Designing a nanobody against a bacterial monooxygenase

An arginine stands out on one strand of this target, a monooxygenase from the Terrabacteria group. Its charged tip sits at the end of a long, partly greasy stem, with methionines and an isoleucine just along the chain. Here we mutate a nanobody against this protein, making each round's changes on the best design so far. Every structure and every change in binding is computed, and none is measured in the lab.

The target: MSNNVELEKGFNNKCGVTLSDSVEGRVIADIMREKPDVVVTLFPALIRIDGVGKLEFLMEEISEELGRDFDPYSFQVEMSTHYGRMIMLDDKILLFADPEEAMQYIL

The starting nanobody: QVQLVESGGGLVQAGGSLRLSCAASGFTDSIDFYAWFRRAPGKEREFVAAILVSSGRTFYTDSVKGRFTISRDHAKNTVSLQMNSLRPEDTAVYYCATWLRNGVGFYWGQGTRVTVSA

This is the structural model for those sequences.
């Protein structure tokens, strides 16, 4: 059986989302592309956003670029999958590679 | 789907002890951590204790530190809450909860009632 602690540390320092290739998805990707340690990858019909340690999606930034209100529910509509521990707050969505960091926001 | 079943609740006098258990079934391989929450009459549900599956590290709300101990038996997919030095303020329905690795919310048990009499 694998050593879960070593495998998690060695392979799980990243987190990410897969978004639709929509107007909303492209706006989110354009914002995030400029953030440190974030990689945006384009596939047919999908956008992948990967980060090291943490991703932070600020609803105000997205709303400003769209020219209309964009909330965490709207984010969920665009997201087909994610990996990492997602925390949905009123004004932002956080995604953590480390479950212990996520627990600080849940508890 | 993960299903959680709590047991071990009951009536106990102040200063006494109880041990709660939570059995998990279903797709338990993706569980990141287990937690206990409680809801006292007329109050919102509050965090009590948690244990990380990957490391075994534990976390407690301040009011239960030193009195409650969370532990996990990996082989049986169960988590326990040993509650010592119980106080009337600990009276609540206690819920077992899990957070899945790629989840966005808790999966909840149905709760087990703990009543601590003076």
């Amino acid at each position: 059986m694998s050593n879960n602690v070593e495998l998690e540390k060695g392979f799980n320092n990243k987190c990410g989302v897969t978004l639709s290739d929509s107007v909303e998805g492209r706006v989110i990707a354009d914002i995030m592309r400029e953030k440190p340690d974030v990689v945006v990858t384009l596939f047919p019909a999908l956008i992948r956003i990967d980060g090291v340690g943490k991703l932070e999606f600020l609803m105000e930034e997205i709303s400003e670029e769209l020219g209309r209100d964009f909330d965490p529910y709207s984010f969920q509509v665009e997201m087909s999958t994610h990996y990492g521990r997602m925390i949905m707050l009123d004004d932002k969505i956080l995604l953590f590679a480390d479950p212990e960091e996520a627990m600080q926001y849940i508890l | 789907q993960v299903q959680l079943v709590e047991s071990g609740g009951g009536l106990v006098q102040a200063g006494g002890s109880l041990r709660l258990s939570c059995a998990a079934s279903g797709f338990t391989d993706s569980i990141d951590f287990y937690a206990w929450f409680r809801r006292a009459p007329g109050k919102e549900r509050e965090f009590v204790a948690a244990i990380l599956v990957s490391s075994g590290r534990t976390f407690y709300t301040d009011s239960v530190k030193g009195r409650f101990t969370i532990s996990r038996d990996h082989a049986k997919n169960t988590v326990s809450l040993q509650m010592n030095s119980l106080r009337p303020e600990d009276t609540a329905v206690y819920y077992c909860a899990t957070w899945l690795r790629n989840g966005v919310g808790f999966y909840w048990g149905q709760g087990t009632r703990v009543t601590v009499s003076a």

Residues are numbered sequentially along each chain, without an antibody numbering scheme. CDR1, CDR2 and CDR3 are the nanobody's binding loops. The starting design cannot be placed on the target with confidence, so we begin without any trustworthy contacts.

1. What's the binding outcome of N102H/V104M? A predicted reduction. In the binder's CDR3, a small amide becomes an imidazole ring and a compact valine becomes a longer, flexible methionine. Neither version has a reliable position on the target, so contacts cannot explain the drop. We keep the starting design.

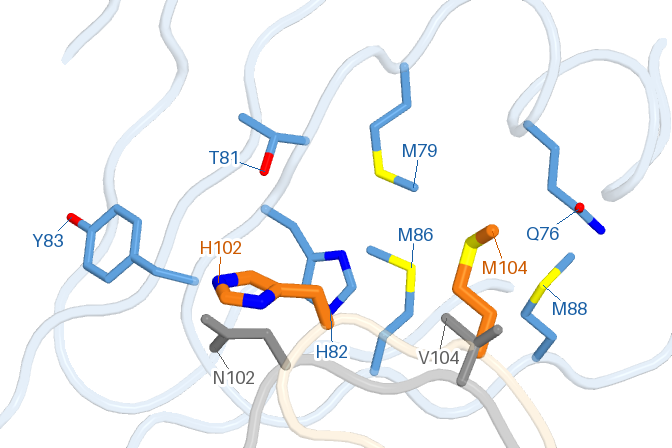
N102H/V104M, with old side chains in gray, new ones in orange, and target residues including H82, Y83, M86 and M88 in blue. The close-ups each come from a single predicted structure, whose polar contacts are dashed; the text goes by what most predictions agree on, which may be fewer bonds.

2. After F33Y/L52F, how well does this nanobody bind? Probably less well than before, according to the prediction. The binder gains a hydroxyl on a CDR1 ring and trades a CDR2 leucine for an aromatic side chain. Its placement stays uncertain, we cannot tell which mutation costs more, and both are dropped.

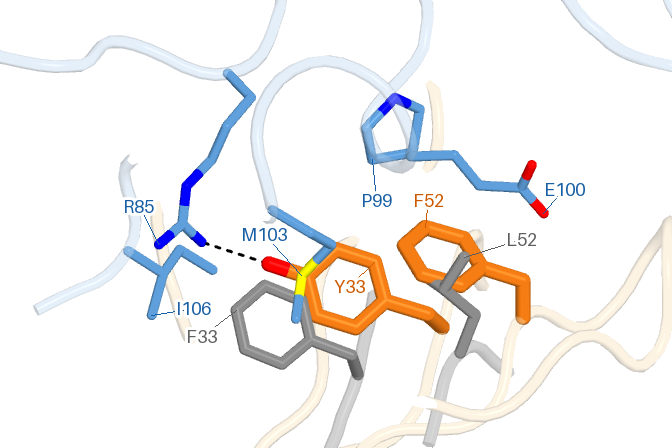
F33Y/L52F, shown with target residues R85, P99, E100, M103 and I106.

3. Would N102Y tighten or loosen the grip on the target? Loosen it, the prediction says. This mutation replaces a small polar side chain in the binder's CDR3 with a large phenol ring. The position may prefer asparagine's size or hydrogen bonding, but without a dependable structure that is a guess. The asparagine stays.

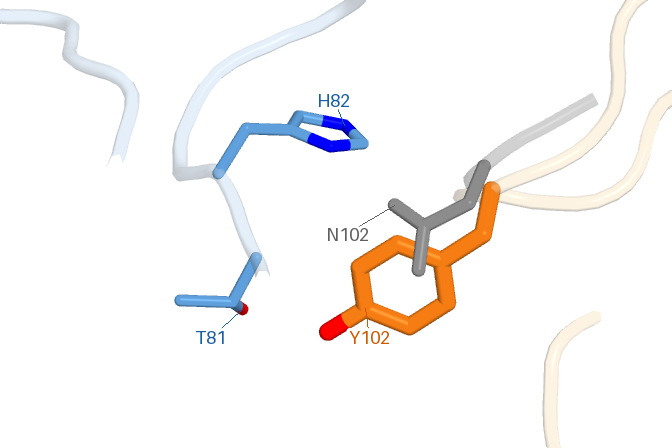
N102Y with target residues T81 and H82, the old binder laid onto the new pose.

4. Does binding survive W99Q intact? No, it is predicted to weaken. A bulky tryptophan near the start of the binder's CDR3 gives way to a slimmer, polar glutamine, and the nanobody still finds no convincing seat. Simply removing bulk here does not appear to help, so the starting design stands.

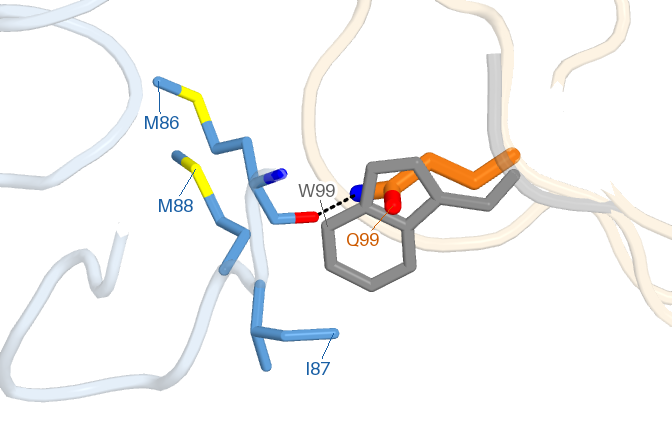
W99Q with target residues M86, I87 and M88, the old binder superimposed on the new pose.

5. What does N102G/V104I do to binding? It lowers it, as modelled. Glycine removes a side chain from the binder's CDR3 and frees its backbone, while isoleucine adds a carbon to the valine nearby. There are no reliable contacts to separate their effects, and the pair is set aside.

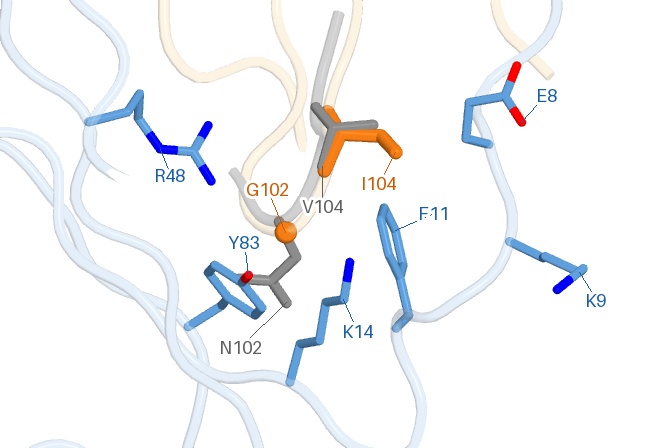
N102G/V104I with target residues including F11, R48 and Y83, the old binder laid onto the new pose.

6. With A50L/L52Y in place, how well does the nanobody bind? We expect less well than before. Both mutations enlarge side chains in the binder's CDR2, one adding branched hydrocarbon and the other a phenol ring. The complex is too uncertain to show whether crowding is to blame. Neither mutation is kept.

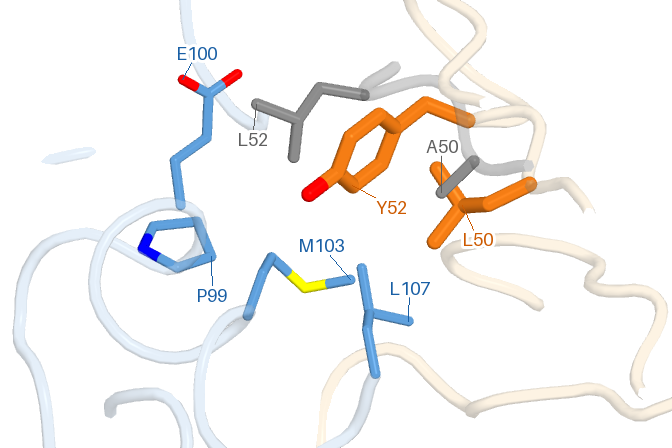
A50L/L52Y, shown with target residues P99, E100, M103 and L107.

7. Would F33V/V104F strengthen or weaken the hold? Weaken it, by prediction. In effect, an aromatic ring moves from the binder's CDR1 to its CDR3, and a valine goes the other way. The composition is identical, but no clear binding geometry emerges to explain why the arrangement matters. We stay with the starting design.

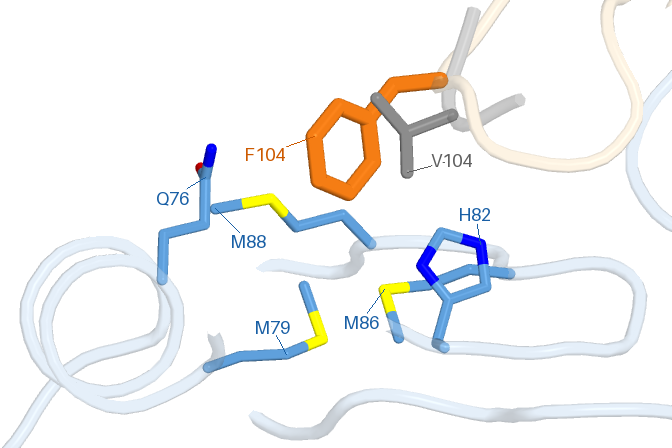
V104F, shown with target residues Q76, M79, H82, M86 and M88.

8. Does binding come through N102H/V104W intact? No, the computed binding falls. This repeats the histidine of round 1, now paired with tryptophan, the largest side chain, at binder position 104. The extra rings leave the docking unresolved, so the cause is unclear. The starting sequence remains the best design so far.

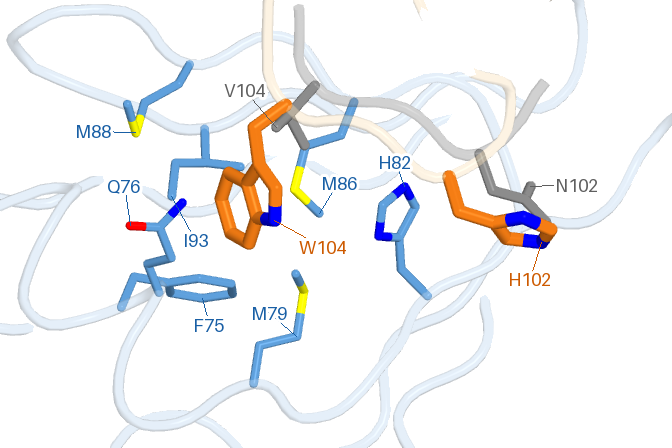
N102H/V104W, shown with target residues including F75, M79, H82, M86 and M88.

9. What's the binding outcome of W99M? A large predicted improvement. The nanobody now takes a well-defined position, with its M99 nestled against the target's R85, I87 and A102, where a strand meets a helix. Methionine is nonpolar and flexible, so it plausibly fits a space that is awkward for tryptophan and too greasy for the glutamine of round 4. This mutation alone earns the credit, and the W99M variant becomes the best design so far.

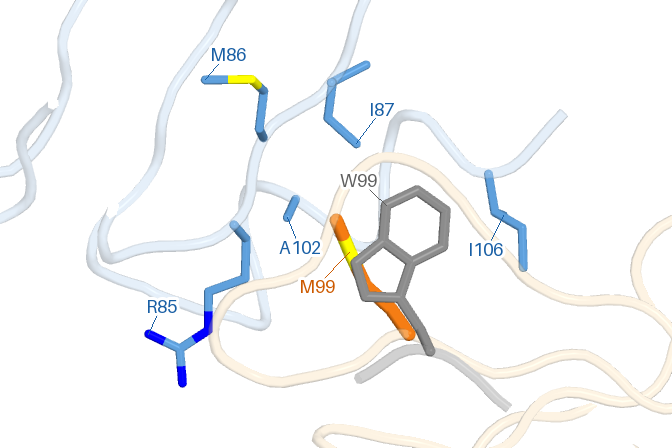
W99M, shown with target residues R85, M86, I87, A102 and I106.

10. After R57S/V104M, how well does this nanobody bind? Far less well, the prediction says. Beforehand, the binder's R57 in CDR2 forms a salt bridge with target E100, and its V104 rests against target M86 and M88. Afterward, the placement becomes unreliable. Serine cannot supply the charge, and methionine may fit less neatly than valine, though the two effects are not separated. Both mutations are discarded.

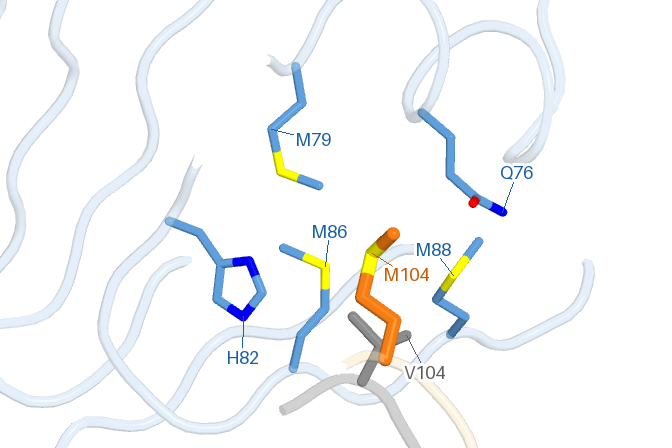
V104M, shown with target residues Q76, M79, H82, M86 and M88.

11. Would D32N/G105L tighten or loosen the grip? Loosen it greatly, as modelled. The binder's D32 in CDR1 touches target P99 and forms a salt bridge with target R85, while its G105 in CDR3 hydrogen bonds to target M86, backbone to backbone. The variant has no settled position. Asparagine removes the negative charge, and leucine may crowd the closely paired backbones. Either could explain the loss, and neither is kept.

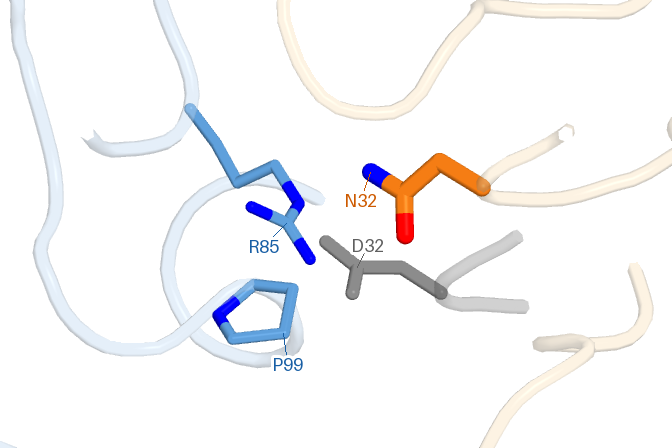
D32N, shown with target residues R85 and P99.

12. Does binding survive F59N/N102Y intact? No, it is predicted to weaken sharply. The binder's F59 in CDR2 lies against target E100 and M103. Its N102 leans on target Y83 and hydrogen bonds with target H82 and the backbone of target G84. With the mutations, the complex is no longer well defined. Losing the ring probably uncovers part of the helix, while tyrosine may be too big for asparagine's niche, which would agree with round 3. We drop the pair.

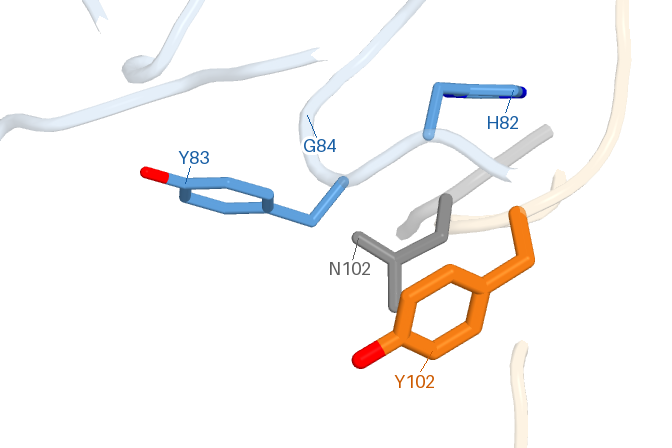
N102Y, shown with target residues H82, Y83 and G84.

13. What does M99E do to binding? It brings a large predicted reduction. Glutamate might look like a partner for target R85, but the binder's M99 also touches the nonpolar I87 and A102 of the target, and the variant cannot be docked with confidence. Burying a charge there probably costs more than the nearby arginine can repay. Methionine stays.

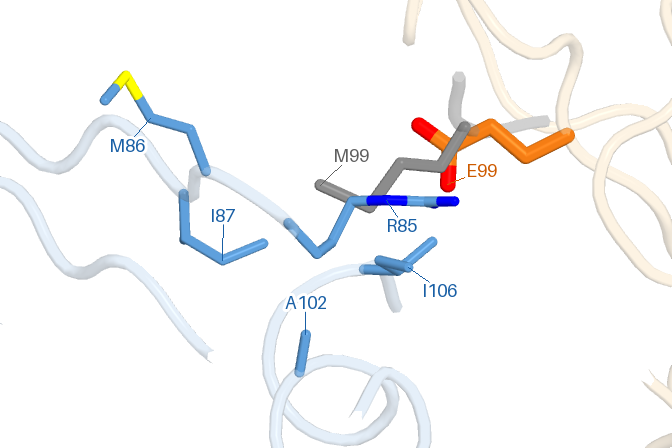
M99E, shown with target residues R85, M86, I87, A102 and I106.

14. After F33Y/R101H, how well does the nanobody bind? Much less well, by prediction. The binder's F33 sits against target M103 and I106, a greasy surface where a hydroxyl may be unwelcome. Its R101 in CDR3 makes a backbone hydrogen bond to target R85, despite their like charges. Histidine should ease that repulsion, yet the variant loses its clear placement. We cannot assign the damage to either mutation, and both are rejected.

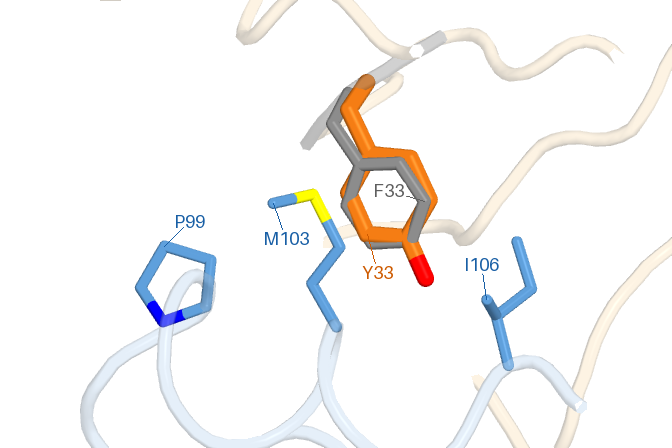
F33Y, shown with target residues P99, M103 and I106.

15. Would M99Q/F106P tighten or loosen the hold on the target? Loosen it a great deal, we expect. In CDR3, the binder's M99 contacts target R85, I87 and A102, and its F106 contacts target I87, Y105 and I106. No trustworthy arrangement remains after the change. Glutamine brings polarity to a largely nonpolar spot, and proline removes the aromatic ring while constraining the backbone, so both could contribute. The W99M variant is still the best design so far.

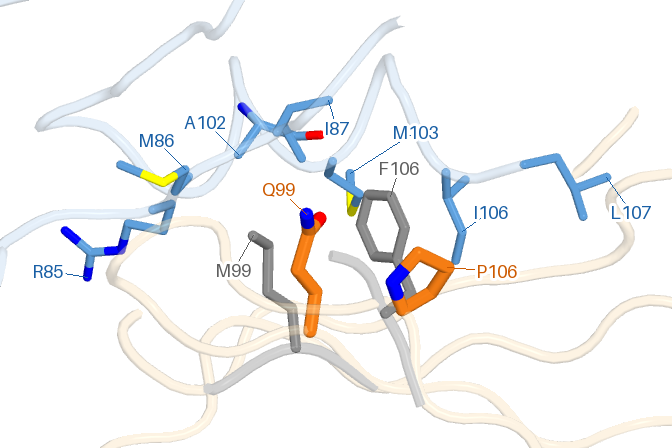
M99Q/F106P with target residues including R85, I87, A102 and I106, the variant laid onto the earlier design's pose.

16. Does binding come through F33K/N102S intact? No, the computed binding drops steeply. Lysine puts a charge where the binder's F33 meets target M103 and I106. Serine is polar like the binder's N102, but may be too short to reproduce its fit against target H82, Y83 and G84. These are inferences from the earlier structure, since the variant's own position is uncertain. Neither mutation goes forward.

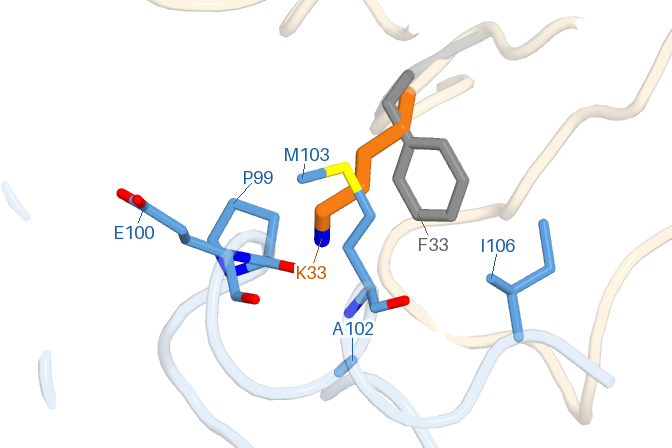
F33K with target residues including E100, M103 and I106, the variant superimposed on the earlier design's pose.

17. What's the binding outcome of V104I/F106L? A large predicted improvement. The binder's I104 keeps valine's contacts with target M86 and M88 and also reaches target H82. Its L106 still touches target I106, but gives up target I87 and Y105. Elsewhere, binder framework residue F47 meets target L107, and binder R101 settles against target R85, adding a hydrogen bond between their backbones. Some contacts lapse: binder F59 with target E100, binder M99 with target A102, and binder W108 with target I106. The loop may be seating more snugly along the strand, but neither mutation is tested alone, and V104I was part of a losing pair in round 5. Both join W99M in the best design so far.

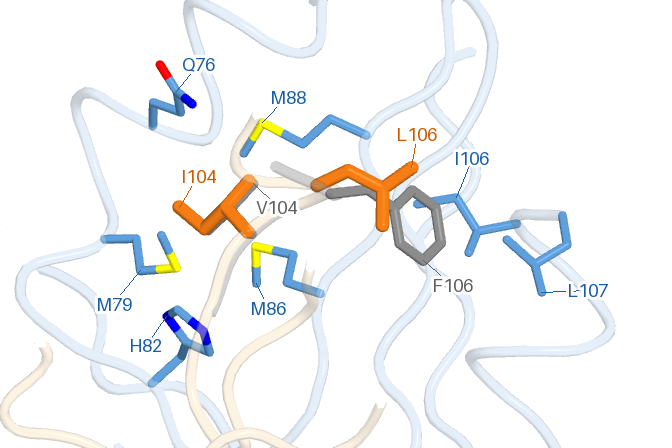
V104I/F106L, shown with target residues including H82, M86, M88, I106 and L107.

18. After R101N/G103L, how well does this nanobody bind? Far less well than before, as modelled. In CDR3, the binder's R101 lies along target R85 and bonds to its backbone, while its G103 makes backbone hydrogen bonds with target H82 and M86. The variant cannot be placed reliably. Leucine may obstruct the close approach that glycine allows, and asparagine offers less contact surface than arginine. Both mutations are left behind.

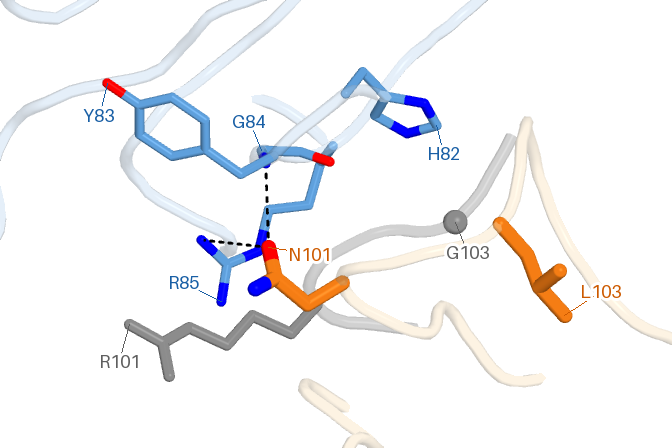
R101N/G103L, shown with target residues H82, Y83, G84 and R85.

The best design overall carries W99M/V104I/F106L. It has a confidently modelled interface and is predicted to bind far better than the starting nanobody.

Its sequence: QVQLVESGGGLVQAGGSLRLSCAASGFTDSIDFYAWFRRAPGKEREFVAAILVSSGRTFYTDSVKGRFTISRDHAKNTVSLQMNSLRPEDTAVYYCATMLRNGIGLYWGQGTRVTVSA

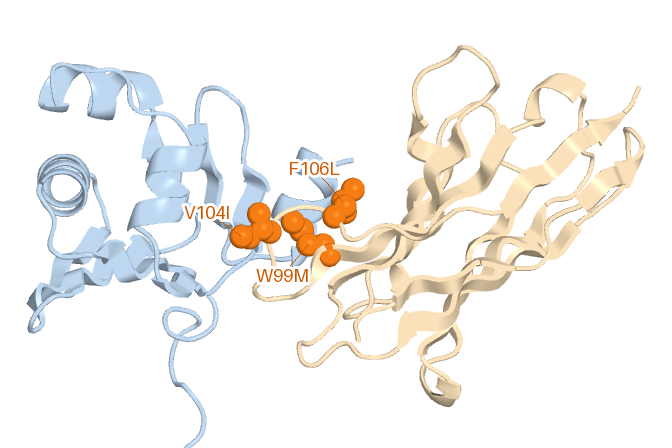
The whole final complex, with the target in pale blue, the binder in pale orange, and the side chains changed by W99M/V104I/F106L as orange spheres.

So what does this target want? The predictions favor a CDR3 that runs along target residues H82 to M86, hydrogen bonding through binder R101, N102, G103 and G105. They favor keeping both glycines and the asparagine. Every design that replaces binder N102 fares worse, although only tyrosine is tried alone.

Around that backbone pairing, they favor medium-sized nonpolar side chains. The clearest case is methionine at binder position 99, against target R85 and I87. Isoleucine at binder 104, against target H82, M86 and M88, and leucine at binder 106, against target I106, are supported as a pair. The binder's F33, L52 and F59 cover target M103, and its framework residues F37 and F47 cover target L107. Opposite charges complete the interface, with binder D32 facing target R85 and binder R57 facing target E100.

The predictions argue against tryptophan, glutamine or glutamate at binder position 99. With less certainty, because these mutations come in pairs, they also disfavor removing the binder's salt-bridging charges, making its F33 or F59 more polar, placing methionine or an aromatic ring at its position 104, and adding bulk at its CDR3 glycines.